The starting design was a nanobody that sat against several strands and neighbouring loops of its target, a nuclear transport factor 2 family protein from a Deltaproteobacteria bacterium. Nothing was measured in a lab: every structure and outcome came from computational prediction.

Target sequence: MSDTSGALAADREFFKALTDGNGDALNRLLADDFILIDVMRGMEVAKTALVELVGSGQLKFESITPADVHERRYGPTAIVSGRTTMRMRFEQTSVTVQSRYVHIYIEDHGSWRMVSAQGTQIAEG

Starting nanobody: QVQLVESGGGSVQPGGSLRLSCVVSGYNPFIQSMGWFRQVPGKGLEWVSGINLLDGSTYYADSVKGRFTISQDNAKNTVYLQMNSLKPEDTAMYYCAATAERTITTPDADYWGKGTQVTVSS

Predicted starting complex, target first:
Amino acid sequence: MSDTSGALAADREFFKALTDGNGDALNRLLADDFILIDVMRGMEVAKTALVELVGSGQLKFESITPADVHERRYGPTAIVSGRTTMRMRFEQTSVTVQSRYVHIYIEDHGSWRMVSAQGTQIAEG
Amino acid sequence: QVQLVESGGGSVQPGGSLRLSCVVSGYNPFIQSMGWFRQVPGKGLEWVSGINLLDGSTYYADSVKGRFTISQDNAKNTVYLQMNSLKPEDTAMYYCAATAERTITTPDADYWGKGTQVTVSS
């Protein structure tokens, strides 16, 4: 059964915003001080950079397939963990990446906003 | 668009040394490794060496281990191949390549330079 609200629902919306190229949705889902540690090079990516890259189409998520997703809640903080297989494209270069990920959410007036994200590449086929 | 430009080739006698440079221009955050391949006229591409750009790990074909060293200088956006104890069989056109894969050992790289000639005269 899927969770229809809370951090798990926000996490599904996040993946959908990425695959849709929906920068406006990302802007609403991410805290202003959001930081992503990217799966490719381990670099910090700020909210404004991610929103612009995705919204402009320069970075495309052609598919994201999450698996083994679970939530741990600590008061107003929720930690969502899982695995993904992602197909991504930057300009002419495409990659398929398998990763383990952690997304951290904070509840604010009934809404959950992502404050931190990190993915670690794994070698599974 | 990423472009790779090799330099540093030339002629040396057996036992000599050369350093090849591959200057990288353009940006692509998916590029994870770079390497060198070589081609003798009439033969296919032979993998020589590679470097993972994130962790700096290096790897070499058996034929060049102990003689060649690959390195990077991120401030200059350059990858180097130091070639020592050169042999006549090292004579080839040397190509720099870059890939989105974590390692580069096959000639299916995303970006290629035009090559620089190395000639080791006997």
């Amino acid at each position: 059964m899927s969770d229809t609200s809370g951090a798990l629902a926000a996490d599904r919306e996040f993946f959908k915003a990425l695959t849709d190229g929906n920068g406006d949705a990302l802007n609403r889902l991410l805290a202003d001080d959001f930081i992503l540690i990217d799966v490719m090079r381990g670099m910090e990516v700020a909210k404004t950079a991610l929103v612009e890259l995705v919204g402009s189409g320069q970075l495309k998520f052609e598919s994201i397939t999450p698996a083994d997703v679970h939530e741990r809640r600590y008061g107003p903080t929720a930690i969502v963990s899982g695995r993904t297989t992602m197909r991504m494209r930057f300009e002419q270069t495409s990659v398929t990446v398998q990763s383990r990920y952690v997304h951290i959410y904070i509840e604010d007036h009934g809404s959950w906003r992502m404050v931190s994200a990190q993915g670690t590449q794994i070698a599974e086929g | 668009q990423v472009q790779l430009v090799e330099s540093g080739g030339g002629s040396v006698q057996p036992g000599g040394s050369l350093r090849l440079s591959c200057v990288v221009s353009g940006y692509n955050p998916f590029i994870q490794s770079m390497g060198w391949f070589r081609q003798v006229p009439g033969k296919g591409l032979e993998w020589v060496s590679g470097i993972n750009l994130l962790d700096g790990s290096t790897y070499y074909a058996d034929s060049v281990k102990g003689r060649f060293t690959i390195s990077q200088d991120n401030a200059k956006n350059t990858v180097y191949l130091q070639m020592n104890s050169l042999k006549p069989e090292d004579t080839a056109m040397y190509y720099c390549a870059a890939t989105a894969e974590r390692t580069i050992t096959t000639p299916d790289a995303d970006y290629w330079g035009k090559g620089t000639q190395v000639t080791v005269s006997s």

Residues are numbered sequentially along each chain, not by an antibody scheme. The binder's CDR1 loop made most of the contact, with F30 nestled in a largely hydrophobic patch around target M40, L59, M88 and F90. Binder Y27 and P29 also leaned on F90. Hydrogen bonds ran from binder N28 and Y111 to target T93, from binder Q32 and R102 to target Q121, and from the backbone of binder I31 to target R41.

The first step was T105E, at a CDR3 threonine with no lasting target contact. The model indicated essentially unaltered binding. The glutamate did not engage the target either, which probably explained why its charge mattered so little. The starting sequence remained the working design.

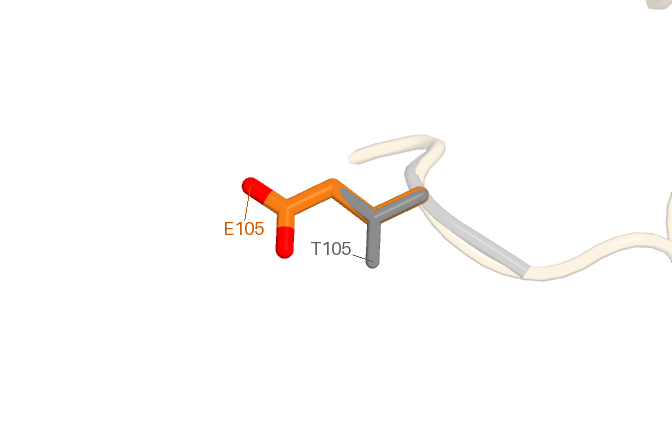
T105E, with the old binder laid onto the new pose, the old side chain gray and the new one orange; target residues, blue in close-ups, are too distant to appear here. Only one of the repeated predictions is pictured each time, with dashes for its possible hydrogen bonds; the description keeps to bonds found in a majority of the models.

Next came A100V in CDR3, where alanine only grazed target M40, T93, S94 and V95. Predicted binding was enhanced. Valine settled against T93 and V95, while binder Y111 traded its hydrogen bond to T93 for packing. The two extra methyl groups likely filled space that alanine had left open. A100V entered the working design.

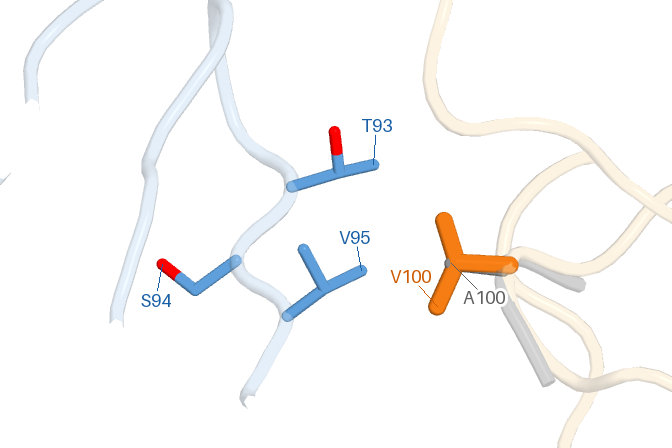
A100V beside target T93, S94 and V95.

F30N and Q32S were then made together. The phenylalanine had touched target M40, L59, M88, R89, F90, T93 and V95, and the glutamine had rested on M40 while bonding to Q121. This variant was predicted to be a far weaker binder than the working design, and it could not be placed reliably on the target. A polar amide may have suited the greasy patch poorly, and serine may have been too short to reach Q121, but their effects could not be separated. Both were dropped.

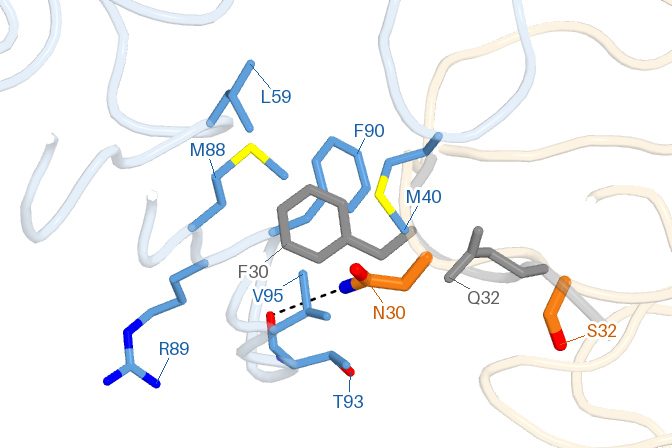
F30N and Q32S with target M40, L59, M88, R89, F90, T93 and V95.

Y27S removed a CDR1 ring that lay against target F90. The model estimated that this swap did not appreciably change binding. Serine hardly reached F90, suggesting that the tyrosine's contact was dispensable. The working design kept Y27.

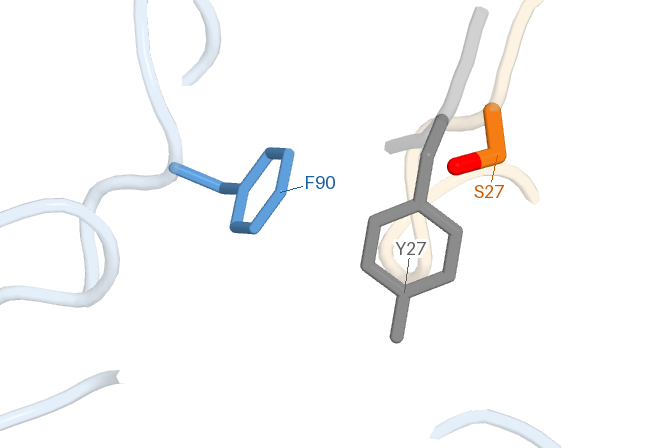
Y27S next to target F90.

The following step introduced two arginines, I31R and Y111R. In the working design, I31 only brushed target R41, and Y111 rested on target T93. The prediction was severely impaired binding, with no trustworthy pose from which to read contacts. A positive charge near R41 might have been repelled, and losing the tyrosine might have added to the cost. Neither swap was kept.

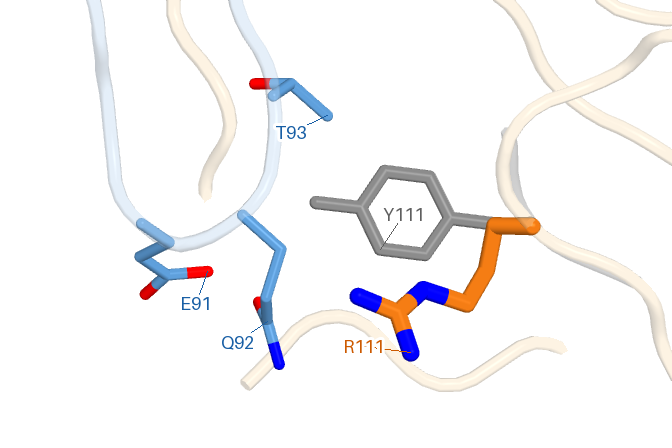
Y111R near target E91, Q92 and T93, with the variant laid onto the earlier design's pose.

F30L was examined next, changing the phenylalanine in the patch around target M40, L59, M88 and F90. Modelled binding was greatly enhanced. Leucine retained M40, L59, M88, R89, F90 and V95, giving up only T93. The contacts alone did not explain the gain, though a smaller, branched hydrophobic side chain may have fitted more comfortably than a flat ring. F30L joined A100V in the working design.

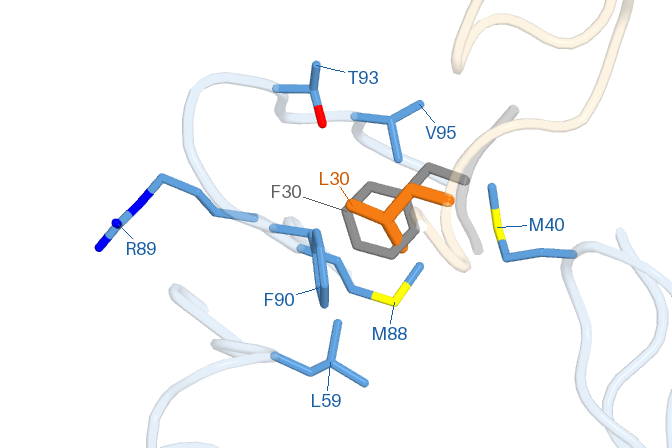
F30L among target M40, L59, M88, R89, F90, T93 and V95.

L54K in CDR2 was paired with D110G in CDR3. At this point the leucine lay against target M40 and R41, and the aspartate against target T93. The variant was computed to be a much weaker binder than the working design. Lysine hydrogen-bonded to the backbone of target V39 and touched R41 and G42, while glycine made no stable contact. Elsewhere, binder L30 lost target L59, and binder Q32 lost its bond to target Q121. Those losses plausibly outweighed the new hydrogen bond, although either swap could have caused them. The pair was discarded.

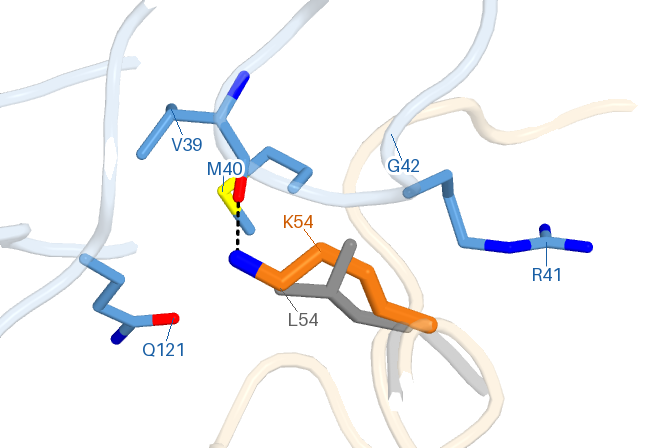
L54K with target V39, M40, R41, G42 and Q121.

L54V changed that same leucine alone, shortening the side chain that met target M40 and R41. The model estimated that it diminished binding. Valine held on to R41 but not M40, and binder L30 again lost target L59. Branching close to the backbone may have shifted how the loops sat, so the cause need not have been lost bulk. L54 stayed.

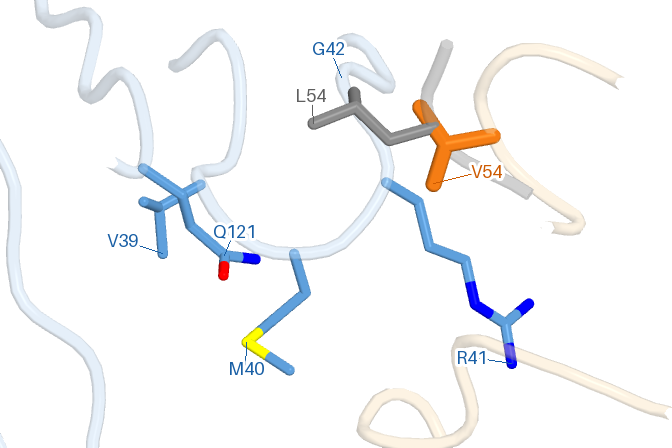
L54V with target V39, M40, R41, G42 and Q121.

Y27W and N28L altered adjacent CDR1 residues. Y27 now touched target L53 and F90, while N28 touched F90 and hydrogen-bonded to T93. The model reported heavily impaired binding. Tryptophan lay against target V45 and L53, and leucine made a backbone hydrogen bond to target R41, leaving neither on F90. Binder Y111 gained a bond to target E91, but binder L30 and V100 lost target M40 and V95, respectively. The interface appeared to have shifted, perhaps through the added bulk, the missing amide or both. The working design was left as it was.

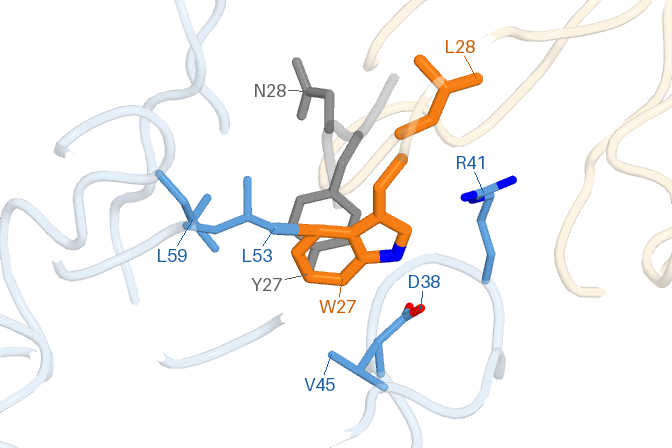
Y27W and N28L near target D38, R41, V45, L53 and L59, with the old binder laid onto the new pose.

L54R put a long, charged side chain in place of the leucine on target M40 and R41. Predicted binding was about the same. Arginine touched both residues, presumably through the hydrocarbon part of its side chain. Positive charge was thus tolerated here, making it an unlikely sole explanation for the earlier result with lysine. The swap was not adopted.

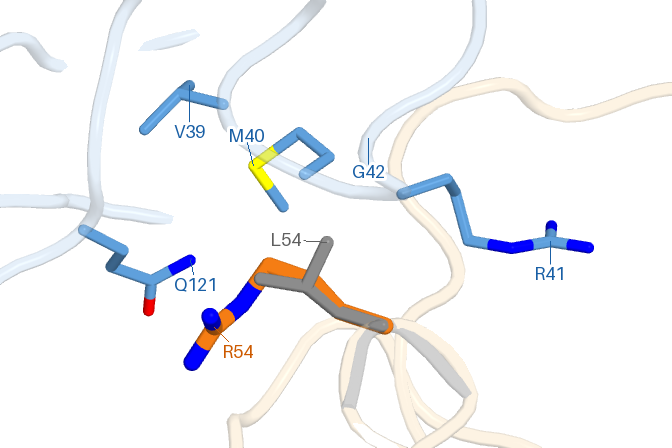
L54R with target V39, M40, R41, G42 and Q121.

Another step combined Y27E with L54G. The tyrosine had been resting on target L53 and F90, and the leucine on target M40 and R41. This variant was predicted to be a stronger binder than the working design. Glutamate only skimmed F90, and glycine scarcely met M40 and R41. Binder R102 gained packing against target Q121, while binder L30 lost target V95. The thinner contacts did not readily account for the improvement. Glycine's backbone freedom or glutamate's charge might have helped the loops settle, but neither swap was tested alone. Both were carried forward with F30L and A100V.

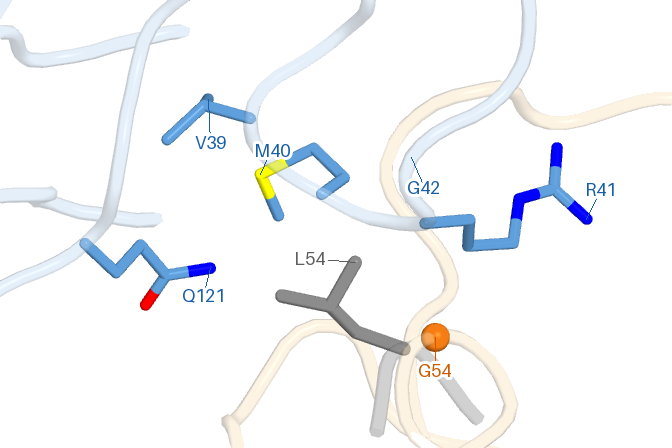
L54G with target V39, M40, R41, G42 and Q121.

N28S shortened the asparagine that leaned on target F90 and bonded to target T93. By the model's estimate, binding fell. Serine still touched F90 and made a backbone hydrogen bond to target R41, but the bond to T93 was gone. Binder V100 also lost T93, although L30 regained target V95. Asparagine's longer reach probably helped hold this side of the interface in place, and N28 was retained.

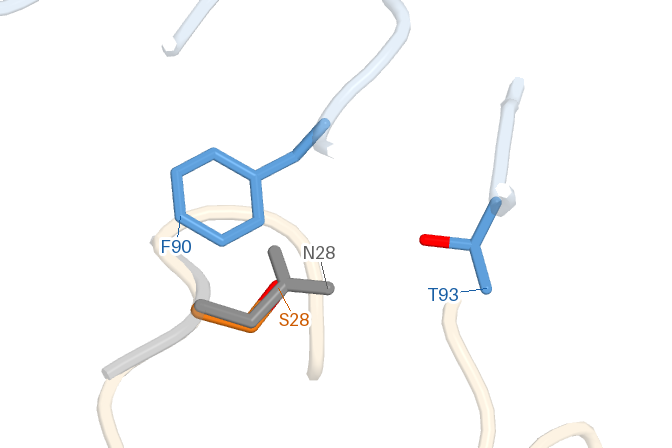
N28S beside target F90 and T93.

I31W enlarged a CDR1 residue whose contact was a backbone hydrogen bond to target R41. The computed result was sharply impaired binding. That bond survived, binder N28 gained a backbone bond to R41, and L30 recovered target V95, while V100 lost target T93. These modest changes did not explain so large a drop, though the bulky indole may have disturbed the loop's own packing. The swap was set aside.

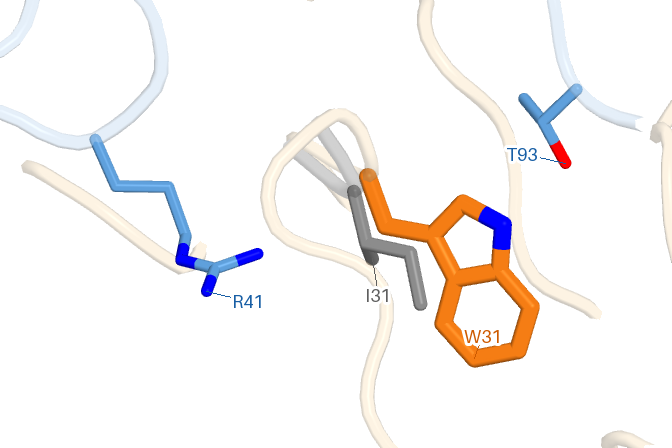
I31W with target R41 and T93.

Y111D replaced the CDR3 tyrosine lying on target T93. Binding was predicted to be diminished by it. Aspartate found no lasting partner, and neighbouring binder D110 also came off T93. Binder Q1 gained a backbone hydrogen bond to target E91, and L30 regained target V95. The aromatic ring likely offered a packing surface that a short, charged side chain could not supply. Y111 remained.

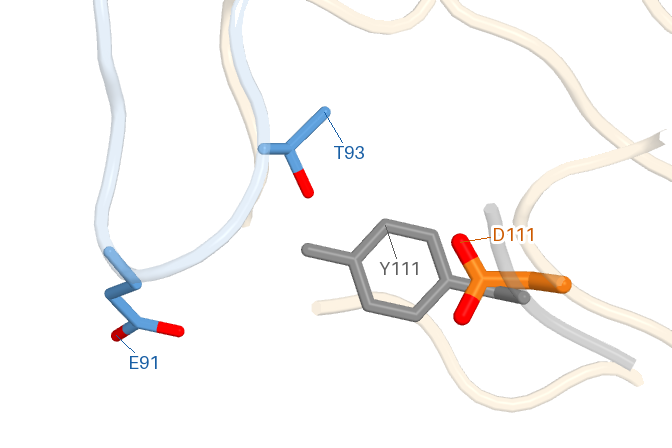
Y111D near target E91 and T93.

L30N exchanged the leucine touching target M40, L59, M88, R89 and F90 for a polar residue of similar size. The variant was expected to be a far weaker binder than the working design, and the model found no dependable placement for it. Because the two side chains are close in shape, the likely cause was the cost of burying an amide among hydrophobic groups. The swap was rejected.

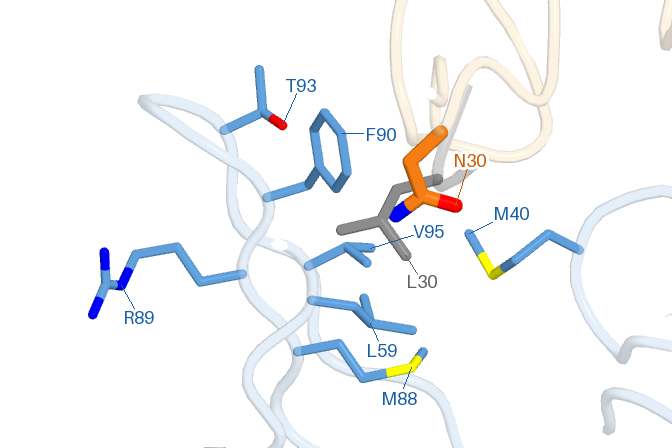
L30N among target M40, L59, M88, R89, F90, T93 and V95, with the variant laid onto the earlier design's pose.

The best design overall carried Y27E, F30L, L54G and A100V. Its interface was modelled with confidence, and its predicted binding was far better than at the start.

Final nanobody: QVQLVESGGGSVQPGGSLRLSCVVSGENPLIQSMGWFRQVPGKGLEWVSGINLGDGSTYYADSVKGRFTISQDNAKNTVYLQMNSLKPEDTAMYYCAATVERTITTPDADYWGKGTQVTVSS

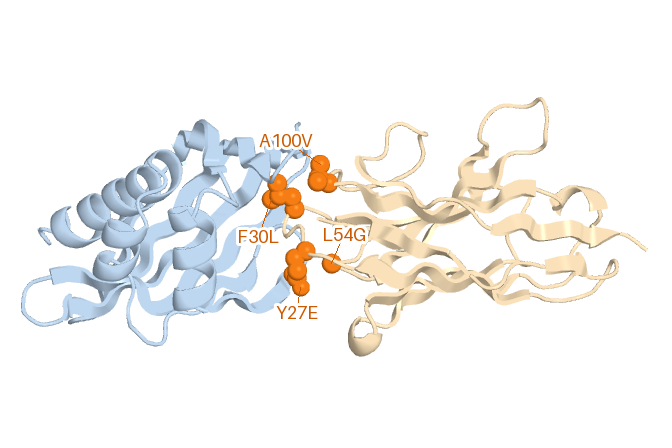
The whole final complex, with the target pale blue, the binder pale orange and the side chains that differ from the start as orange spheres.

Above all, the predictions favored a hydrophobic side chain at binder position 30, seated among target M40, L59, M88 and F90. Leucine fared much better than phenylalanine, and asparagine fared very poorly. Around it, the favored CDR1 kept N28 bonded to target T93, P29 on target F90, the I31 backbone bonded to target R41, and Q32 reaching target M40 and Q121. In CDR3, the predictions preferred valine to alanine at 100, against target T93 and V95, and tyrosine to aspartate at 111, against T93. Binder L53, R102 and D110 completed the interface on target R41, Q121 and T93, respectively.

Binder positions 27 and 54 did not need large hydrophobic side chains, and glutamate and glycine were favored there as a pair. The single changes to avoid, according to the predictions, were a polar amide at 30, a bulky tryptophan at 31, a short serine at 28, valine at 54 and aspartate at 111.